Substitutions in a minibinder against a bacterial bifunctional deaminase-reductase C-terminal domain-containing protein

The target is a bifunctional deaminase-reductase C-terminal domain-containing protein from Gammaproteobacteria, possibly represented here by a single domain.

Target sequence: MFGLGKQRLSLSTKECELIDNQISEVLHNVMARLISGDFLVAGGTSVLIKKYEIDSRPLIISICDDGVVDIAGQEKNVESISSLLRKNQ

Starting binder sequence: DVELEIYFMPPEDNGSMTVIEIREPVSPEELLRYAVEKGLELYVHFPFDNEEGNSLQWAFFRYFKRLREELEERRRAEEEEEEEEEEEED

Co-folded model of the target and the binder:
């Protein structure tokens, strides 16, 4: 309820490797730690999922093969990271 | 010496999951071909905390896009062959 949030982003590029590089840079600057990763193929789509930790709280990044990004976690972290990603475009 | 958790799941099969334990490294391409050929969904979990797993995740992502395009081209060619065989029977 309180403290959890989710945002869906469309960044300036749809190239998924470039998207991941932008996200990794922002997360590095806020001292996030990469915890684990997942890869899912379902039907005609694939999703790359990365779980990070910021201040002992999880943050989950999902990059779909169409370039859509989902960010989920603590509301303040989601808002902060999403803002930084939009600004760094 | 990277160990992955790999799951193959039938589509539309509620709660049922086939787990194949793989004791040796396998290529992303081999896993993806197997899943597509068997009509299975693929889930790969990276149970370690390091940045080297990132490039392996990207290998899966890139190979899936390439494999999907190749299979769609193959399916289209097979449909054309079936149509030609029907025409030749006349």
């Amino acid at each position: 309820m309180f403290g959890l949030g989710k945002q869906r982003l469309s960044l300036s590029t749809k190239e998924c490797e470039l998207i991941d590089n932008q996200i990794s840079e922002v997360l590095h600057n806020v001292m996030a730690r990469l915890i684990s990763g997942d890869f899912l193929v379902a039907g005609g789509t694939s999703v790359l999922i990365k779980k990070y930790e910021i201040d002992s709280r999880p943050l989950i990044i999902s990059i779909c093969d169409d370039g859509v990004v989902d960010i989920a976690g603590q509301e303040k972290n989601v808002e902060s990271i999403s803002s930084l990603l939009r600004k760094n475009q | 010496d990277v160990e992955l958790e790999i799951y193959f799941m039938p589509p539309e099969d509620n709660g049922s999951m086939t787990v194949i334990e793989i004791r040796e490294p396998v290529s992303p391409e081999e896993l993806l071909r197997y899943a597509v050929e068997k009509g299975l969904e693929l889930y790969v979990h990276f149970p370690f905390d390091n940045e080297e797993g990132n490039s392996l995740q990207w290998a899966f992502f890139r190979y899936f896009k390439r494999l999907r395009e190749e299979l769609e081209e193959r399916r289209r060619a097979e449909e054309e062959e079936e149509e030609e065989e029907e025409e030749e029977e006349d």

All structures and binding outcomes described here come from computation rather than measurement.

In step 1, the binder substitution V36F scores above the starting design. Position 36 lies in the first helix, and neither valine nor phenylalanine makes a lasting contact with the target. Binder L42 and V44 gain packing against target V41 and F39, respectively, while binder F64 loses target G44. Any benefit is probably indirect, perhaps arising from packing within the binder. V36F is carried into the parent sequence, the best design so far, against which each subsequent step is compared.

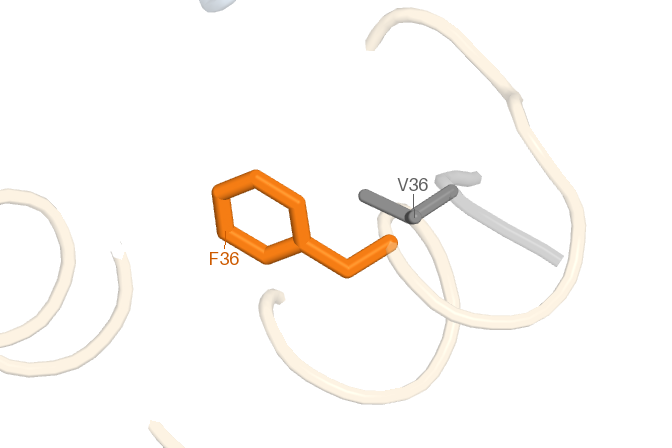
Close-up of V36F, with the old side chain in gray and the new one in orange; target residues, blue in these close-ups, are too distant to appear here. In every panel, a dashed line is a polar contact in that particular model; only those that persist from model to model count as bonds in the text.

Step 2 introduces E41L, which is predicted to impair binding severely. The glutamate sits in the binder's third strand and rests against target A42. With leucine, the complex cannot be modelled reliably, so there are no new contacts to compare, and the old contact does not explain so large an effect. The parent sequence is retained.

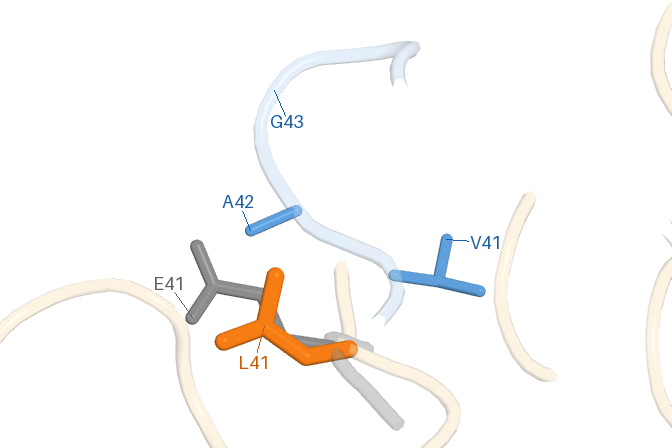
E41L near target V41, A42 and G43, with the variant superimposed on the earlier design's pose.

F46M, in step 3, ranks lower than the parent sequence. Binder F46, farther along the same strand, forms a backbone hydrogen bond with target G37 and lies against G37, D38 and F39. Methionine keeps the hydrogen bond but gives up the packing. Elsewhere, binder F61 loses target C16 and I63, and new contacts such as binder F48 with target L34 evidently do not compensate. A flat ring may cover the surface at this glycine better than a flexible chain does. F46 stays.

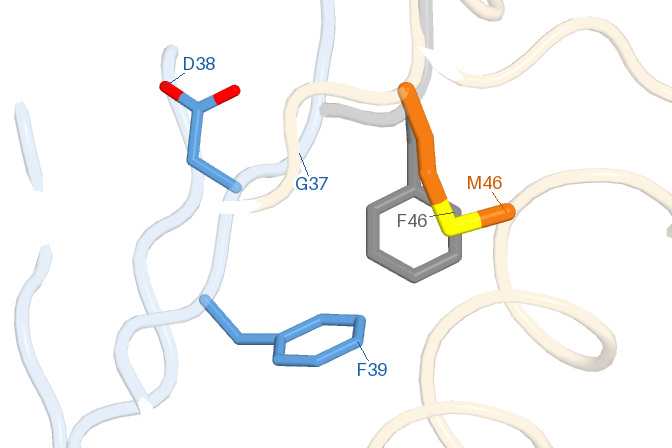
F46M beside target G37, D38 and F39.

Step 4 makes the substitution D49M, which is expected to enhance affinity greatly. The aspartate, in the loop after the third strand, packs only against target I35. Methionine lies against target L34 and S36 and forms a backbone hydrogen bond with I35, although binder F46 loses its contact with target D38. The likely explanation is that a nonpolar side chain suits the surface near L34 better than a carboxylate, while the new hydrogen bond extends the pairing along the target's strand. D49M joins the parent sequence.

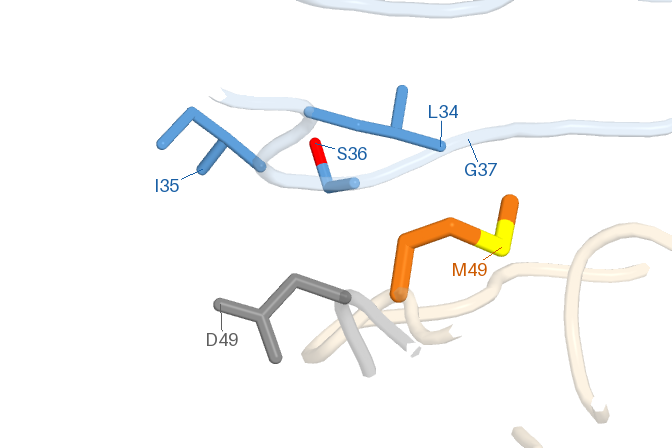
D49M alongside target L34, I35, S36 and G37.

The combination N54Q+E78R in step 5 scores above the parent sequence. Both positions belong to the binder's second helix. N54 hydrogen-bonds to target K50; the longer glutamine preserves that bond and also packs against K50 and L34. Binder M49 additionally reaches target G37. Position 78 stays clear of the target with either side chain. The added reach of glutamine is a plausible cause, but the charge reversal at 78 could also contribute, and the two are not tested separately. Both are carried forward.

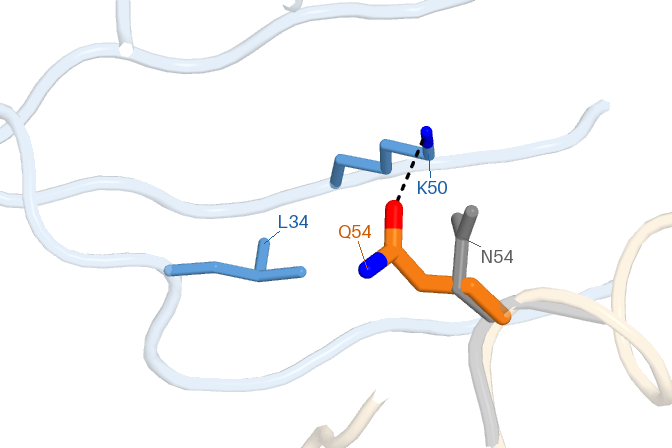
N54Q with target L34 and K50.

In step 6, Y43P+M49Q ranks far lower. Binder Y43, in the third strand, hydrogen-bonds to target D38 and packs against D38 and L40, whereas proline only grazes target L40, V41 and A42. Glutamine at 49 keeps none of the methionine's contacts with target L34 through G37. The binder shifts on the target, and its V44 takes over from L42 as the backbone partner of target V41. Proline, which lacks an amide hydrogen, may distort the strand, and glutamine may be too polar for the surface near L34, but their shares of the loss cannot be separated. Neither is kept.

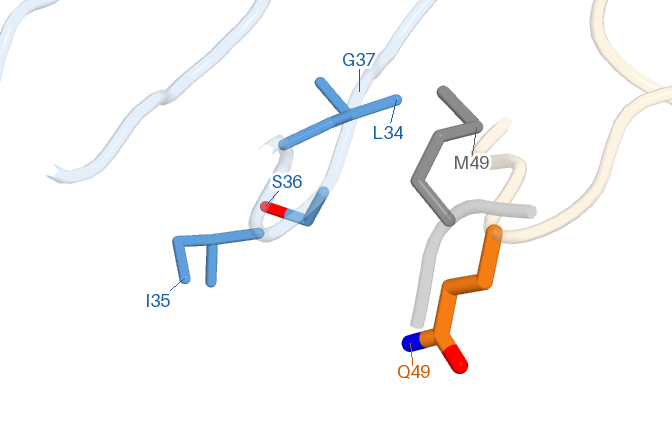
M49Q near target L34, I35, S36 and G37.

E24A, in step 7, leaves predicted binding essentially unchanged. This binder loop position has no persistent target contact as glutamate or as alanine, consistent with its charge mattering little to the interface. The parent sequence keeps E24.

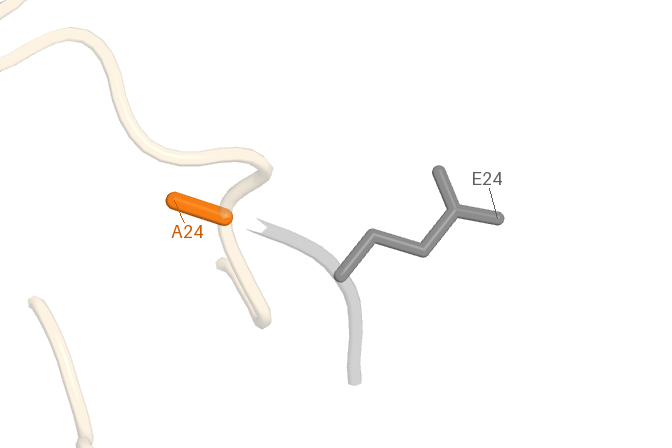
E24A, with the old binder superimposed on the new pose and no target residue near enough to be drawn.

With Y43H in step 8, the design scores about level with the parent sequence. Histidine reproduces the tyrosine's hydrogen bond to target D38 and its packing against D38 and L40. Both side chains offer a flat ring and a hydrogen-bond donor, which appears to be enough at this strand position. Y43 is retained.

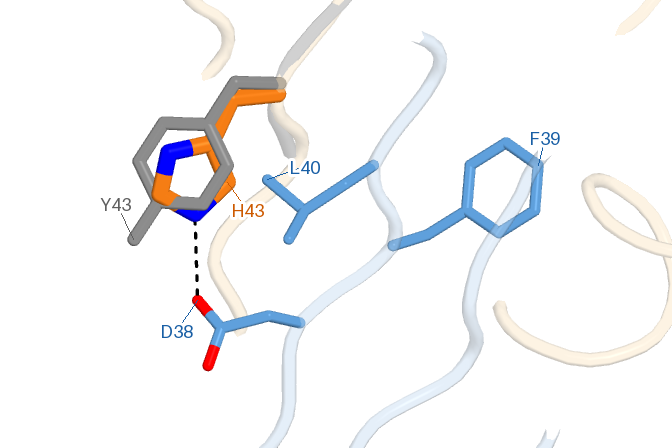
Y43H beside target D38, F39 and L40.

Step 9 tests R62L+F64L, a pair expected to reduce affinity sharply. In the binder's second helix, R62 forms a salt bridge with target E17, and F64 lies against target F39, V41, T45, S46 and D65. The variant yields no trustworthy bound structure. Leucine cannot form the salt bridge and offers less surface than phenylalanine, so either substitution, or both, could be responsible. The pair is discarded.

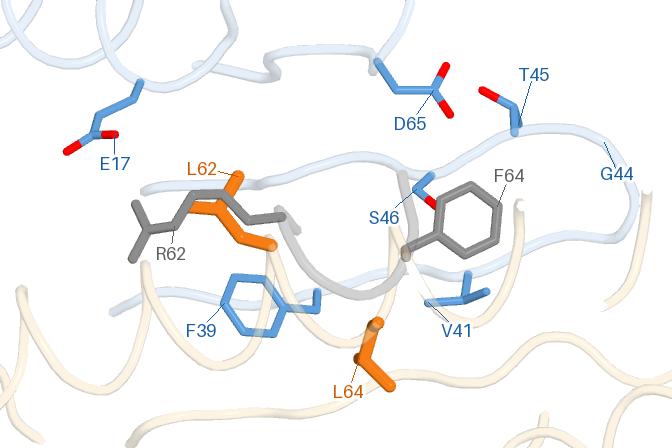
R62L+F64L with target E17, F39, V41, G44, T45, S46 and D65.

In step 10, F46Y scores far below the parent sequence. Tyrosine keeps both the backbone hydrogen bond and the packing that phenylalanine makes with target G37, so the contacts do not account for the drop. The added hydroxyl may be poorly accommodated in a tight or nonpolar space. Taken with F46M, this suggests that the position favors phenylalanine specifically, and it remains unchanged.

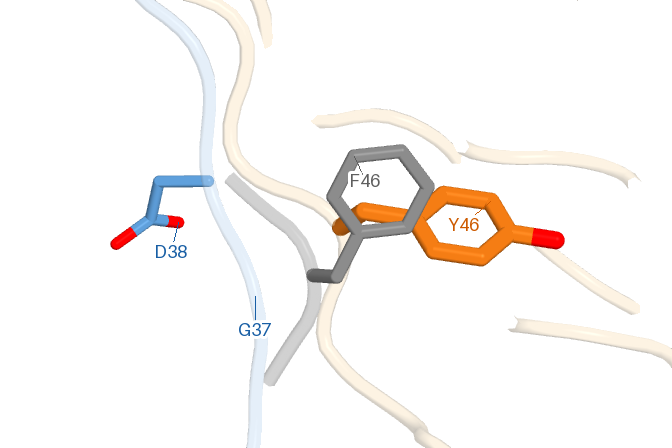
F46Y next to target G37 and D38.

L42E+F64I, in step 11, is predicted to impair binding strongly. Binder L42 pairs through its backbone with target V41 and packs against it, and binder F64 also contacts that valine, along with target F39. No dependable binding arrangement emerges for the variant. Glutamate would bring a charge to this hydrophobic patch, while isoleucine is smaller than phenylalanine and less suited to a helix. Both variants that replace F64 fare badly, but each carries another substitution, so the importance of this ring remains an inference. Neither substitution is adopted.

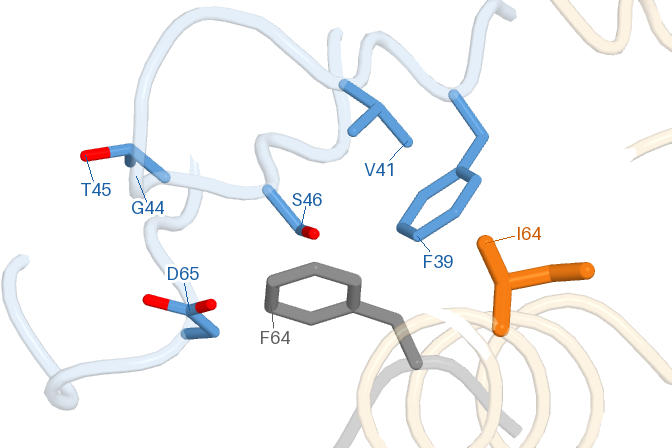
F64I facing target F39, V41, G44, T45, S46 and D65.

Step 12, E41Y, has no appreciable effect on predicted affinity. Tyrosine rests against target A42 as glutamate does, while binder F64 gains target G44 and binder F61 loses target I63. Neither a negative charge nor a modest size seems required at 41, which leaves the result for leucine unexplained. The parent sequence keeps E41.

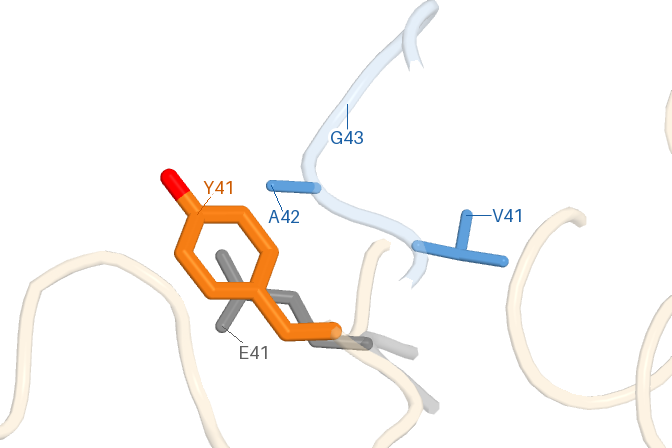
E41Y near target V41, A42 and G43.

In step 13, F36H+Q54D ranks about even with the parent sequence. Binder position 36 remains out of contact with the target. At 54, aspartate trades the glutamine's hydrogen bond and packing for a salt bridge with target K50, but it also sits near the like charge of target D20. Binder M49 loses target G37, and binder F64 gains target G44. These gains and losses may cancel, although a separate effect of F36H cannot be excluded. The pair is not carried forward.

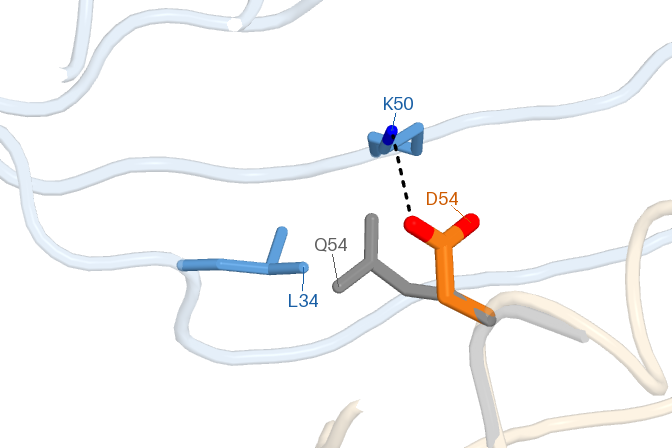
Q54D with target L34 and K50.

R68K, in step 14, is expected to leave affinity much as it is. From the binder's second helix, lysine makes the same salt bridge with target D65 and the same hydrogen bond to the backbone of target G44 as arginine. A long, positively charged side chain of either kind appears adequate, and R68 stays.

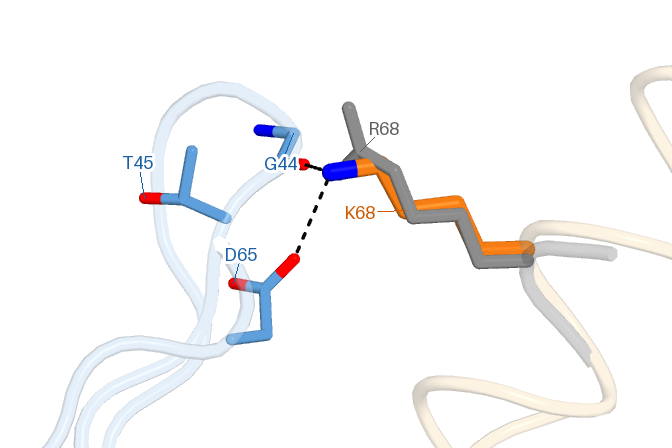
R68K beside target G44, T45 and D65.

For V26A+E41N in step 15, the design scores much like the parent sequence. Binder position 26 lies in a loop and does not engage the target before or after. Asparagine at 41 keeps the contact with target A42 and adds one with target V41, with no net benefit for the pair. Neither substitution is retained.

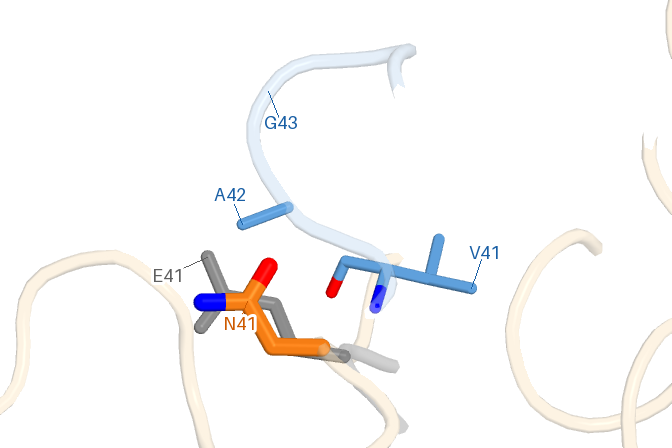
E41N near target V41, A42 and G43.

Step 16 introduces L42M, which is predicted to be roughly neutral for binding. Methionine maintains the backbone hydrogen bond and packing with target V41 and also reaches target F39. Either nonpolar side chain seems to cover this patch adequately, and the parent sequence keeps L42.

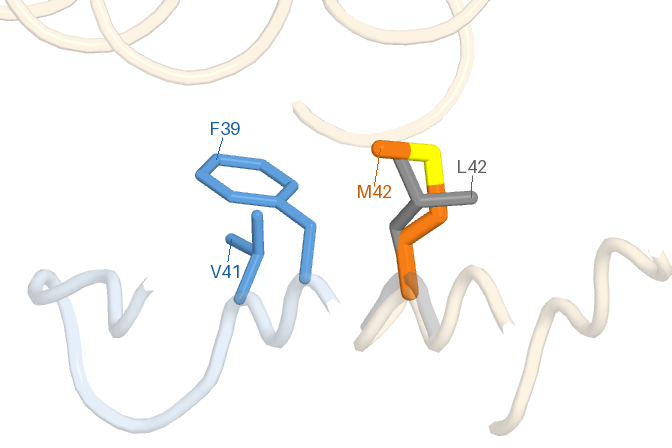
L42M against target F39 and V41.

The best design overall is the one from step 5, V36F+D49M+N54Q+E78R. It ranks far higher than the starting design, and its interface is predicted with confidence.

Final binder sequence: DVELEIYFMPPEDNGSMTVIEIREPVSPEELLRYAFEKGLELYVHFPFMNEEGQSLQWAFFRYFKRLREELEERRRAREEEEEEEEEEED

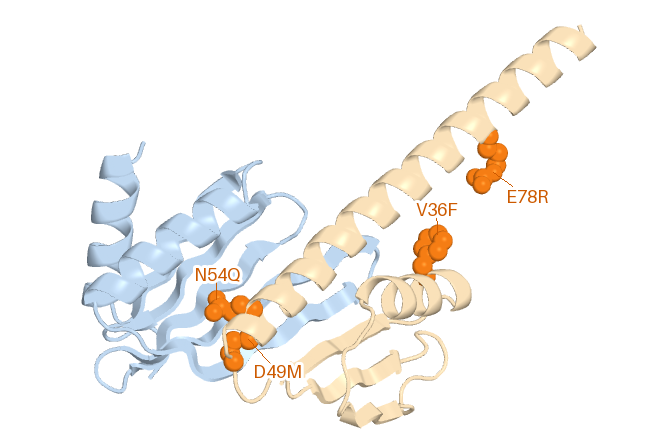
The final complex, with the target in pale blue, the binder in pale orange and the side chains that differ from the start as orange spheres.

For this target, the predictions favor a binder strand that pairs with the exposed strand running from L34 to A42. Binder L42, V44, F46 and M49 make backbone hydrogen bonds with target V41, F39, G37 and I35, respectively. Methionine at 49, next to target L34, gives the largest predicted gain. Phenylalanine is preferred at 46, leucine or methionine serves at 42, and tyrosine or histidine at 43 supplies a ring and a hydrogen bond to target D38.

The favored design also lays a helix alongside this strand. Binder F60, F61 and F64 gather around target F39, and binder W58 lies against target C16, L48 and I63 while hydrogen-bonding to D20; of these, only F64 is varied. Polar partners complete the modelled interface: glutamine or possibly aspartate at 54 for target K50, Q57 for the backbone of target D38 and I49, arginine at 62 for target E17, and arginine or lysine at 68 for target D65. The predictions argue against methionine or tyrosine at 46, a return to aspartate at 49, and leucine at 41, an otherwise tolerant position. On evidence from paired substitutions only, they also discourage proline at 43, glutamine at 49, a charge at 42, and loss of R62 or the F64 ring.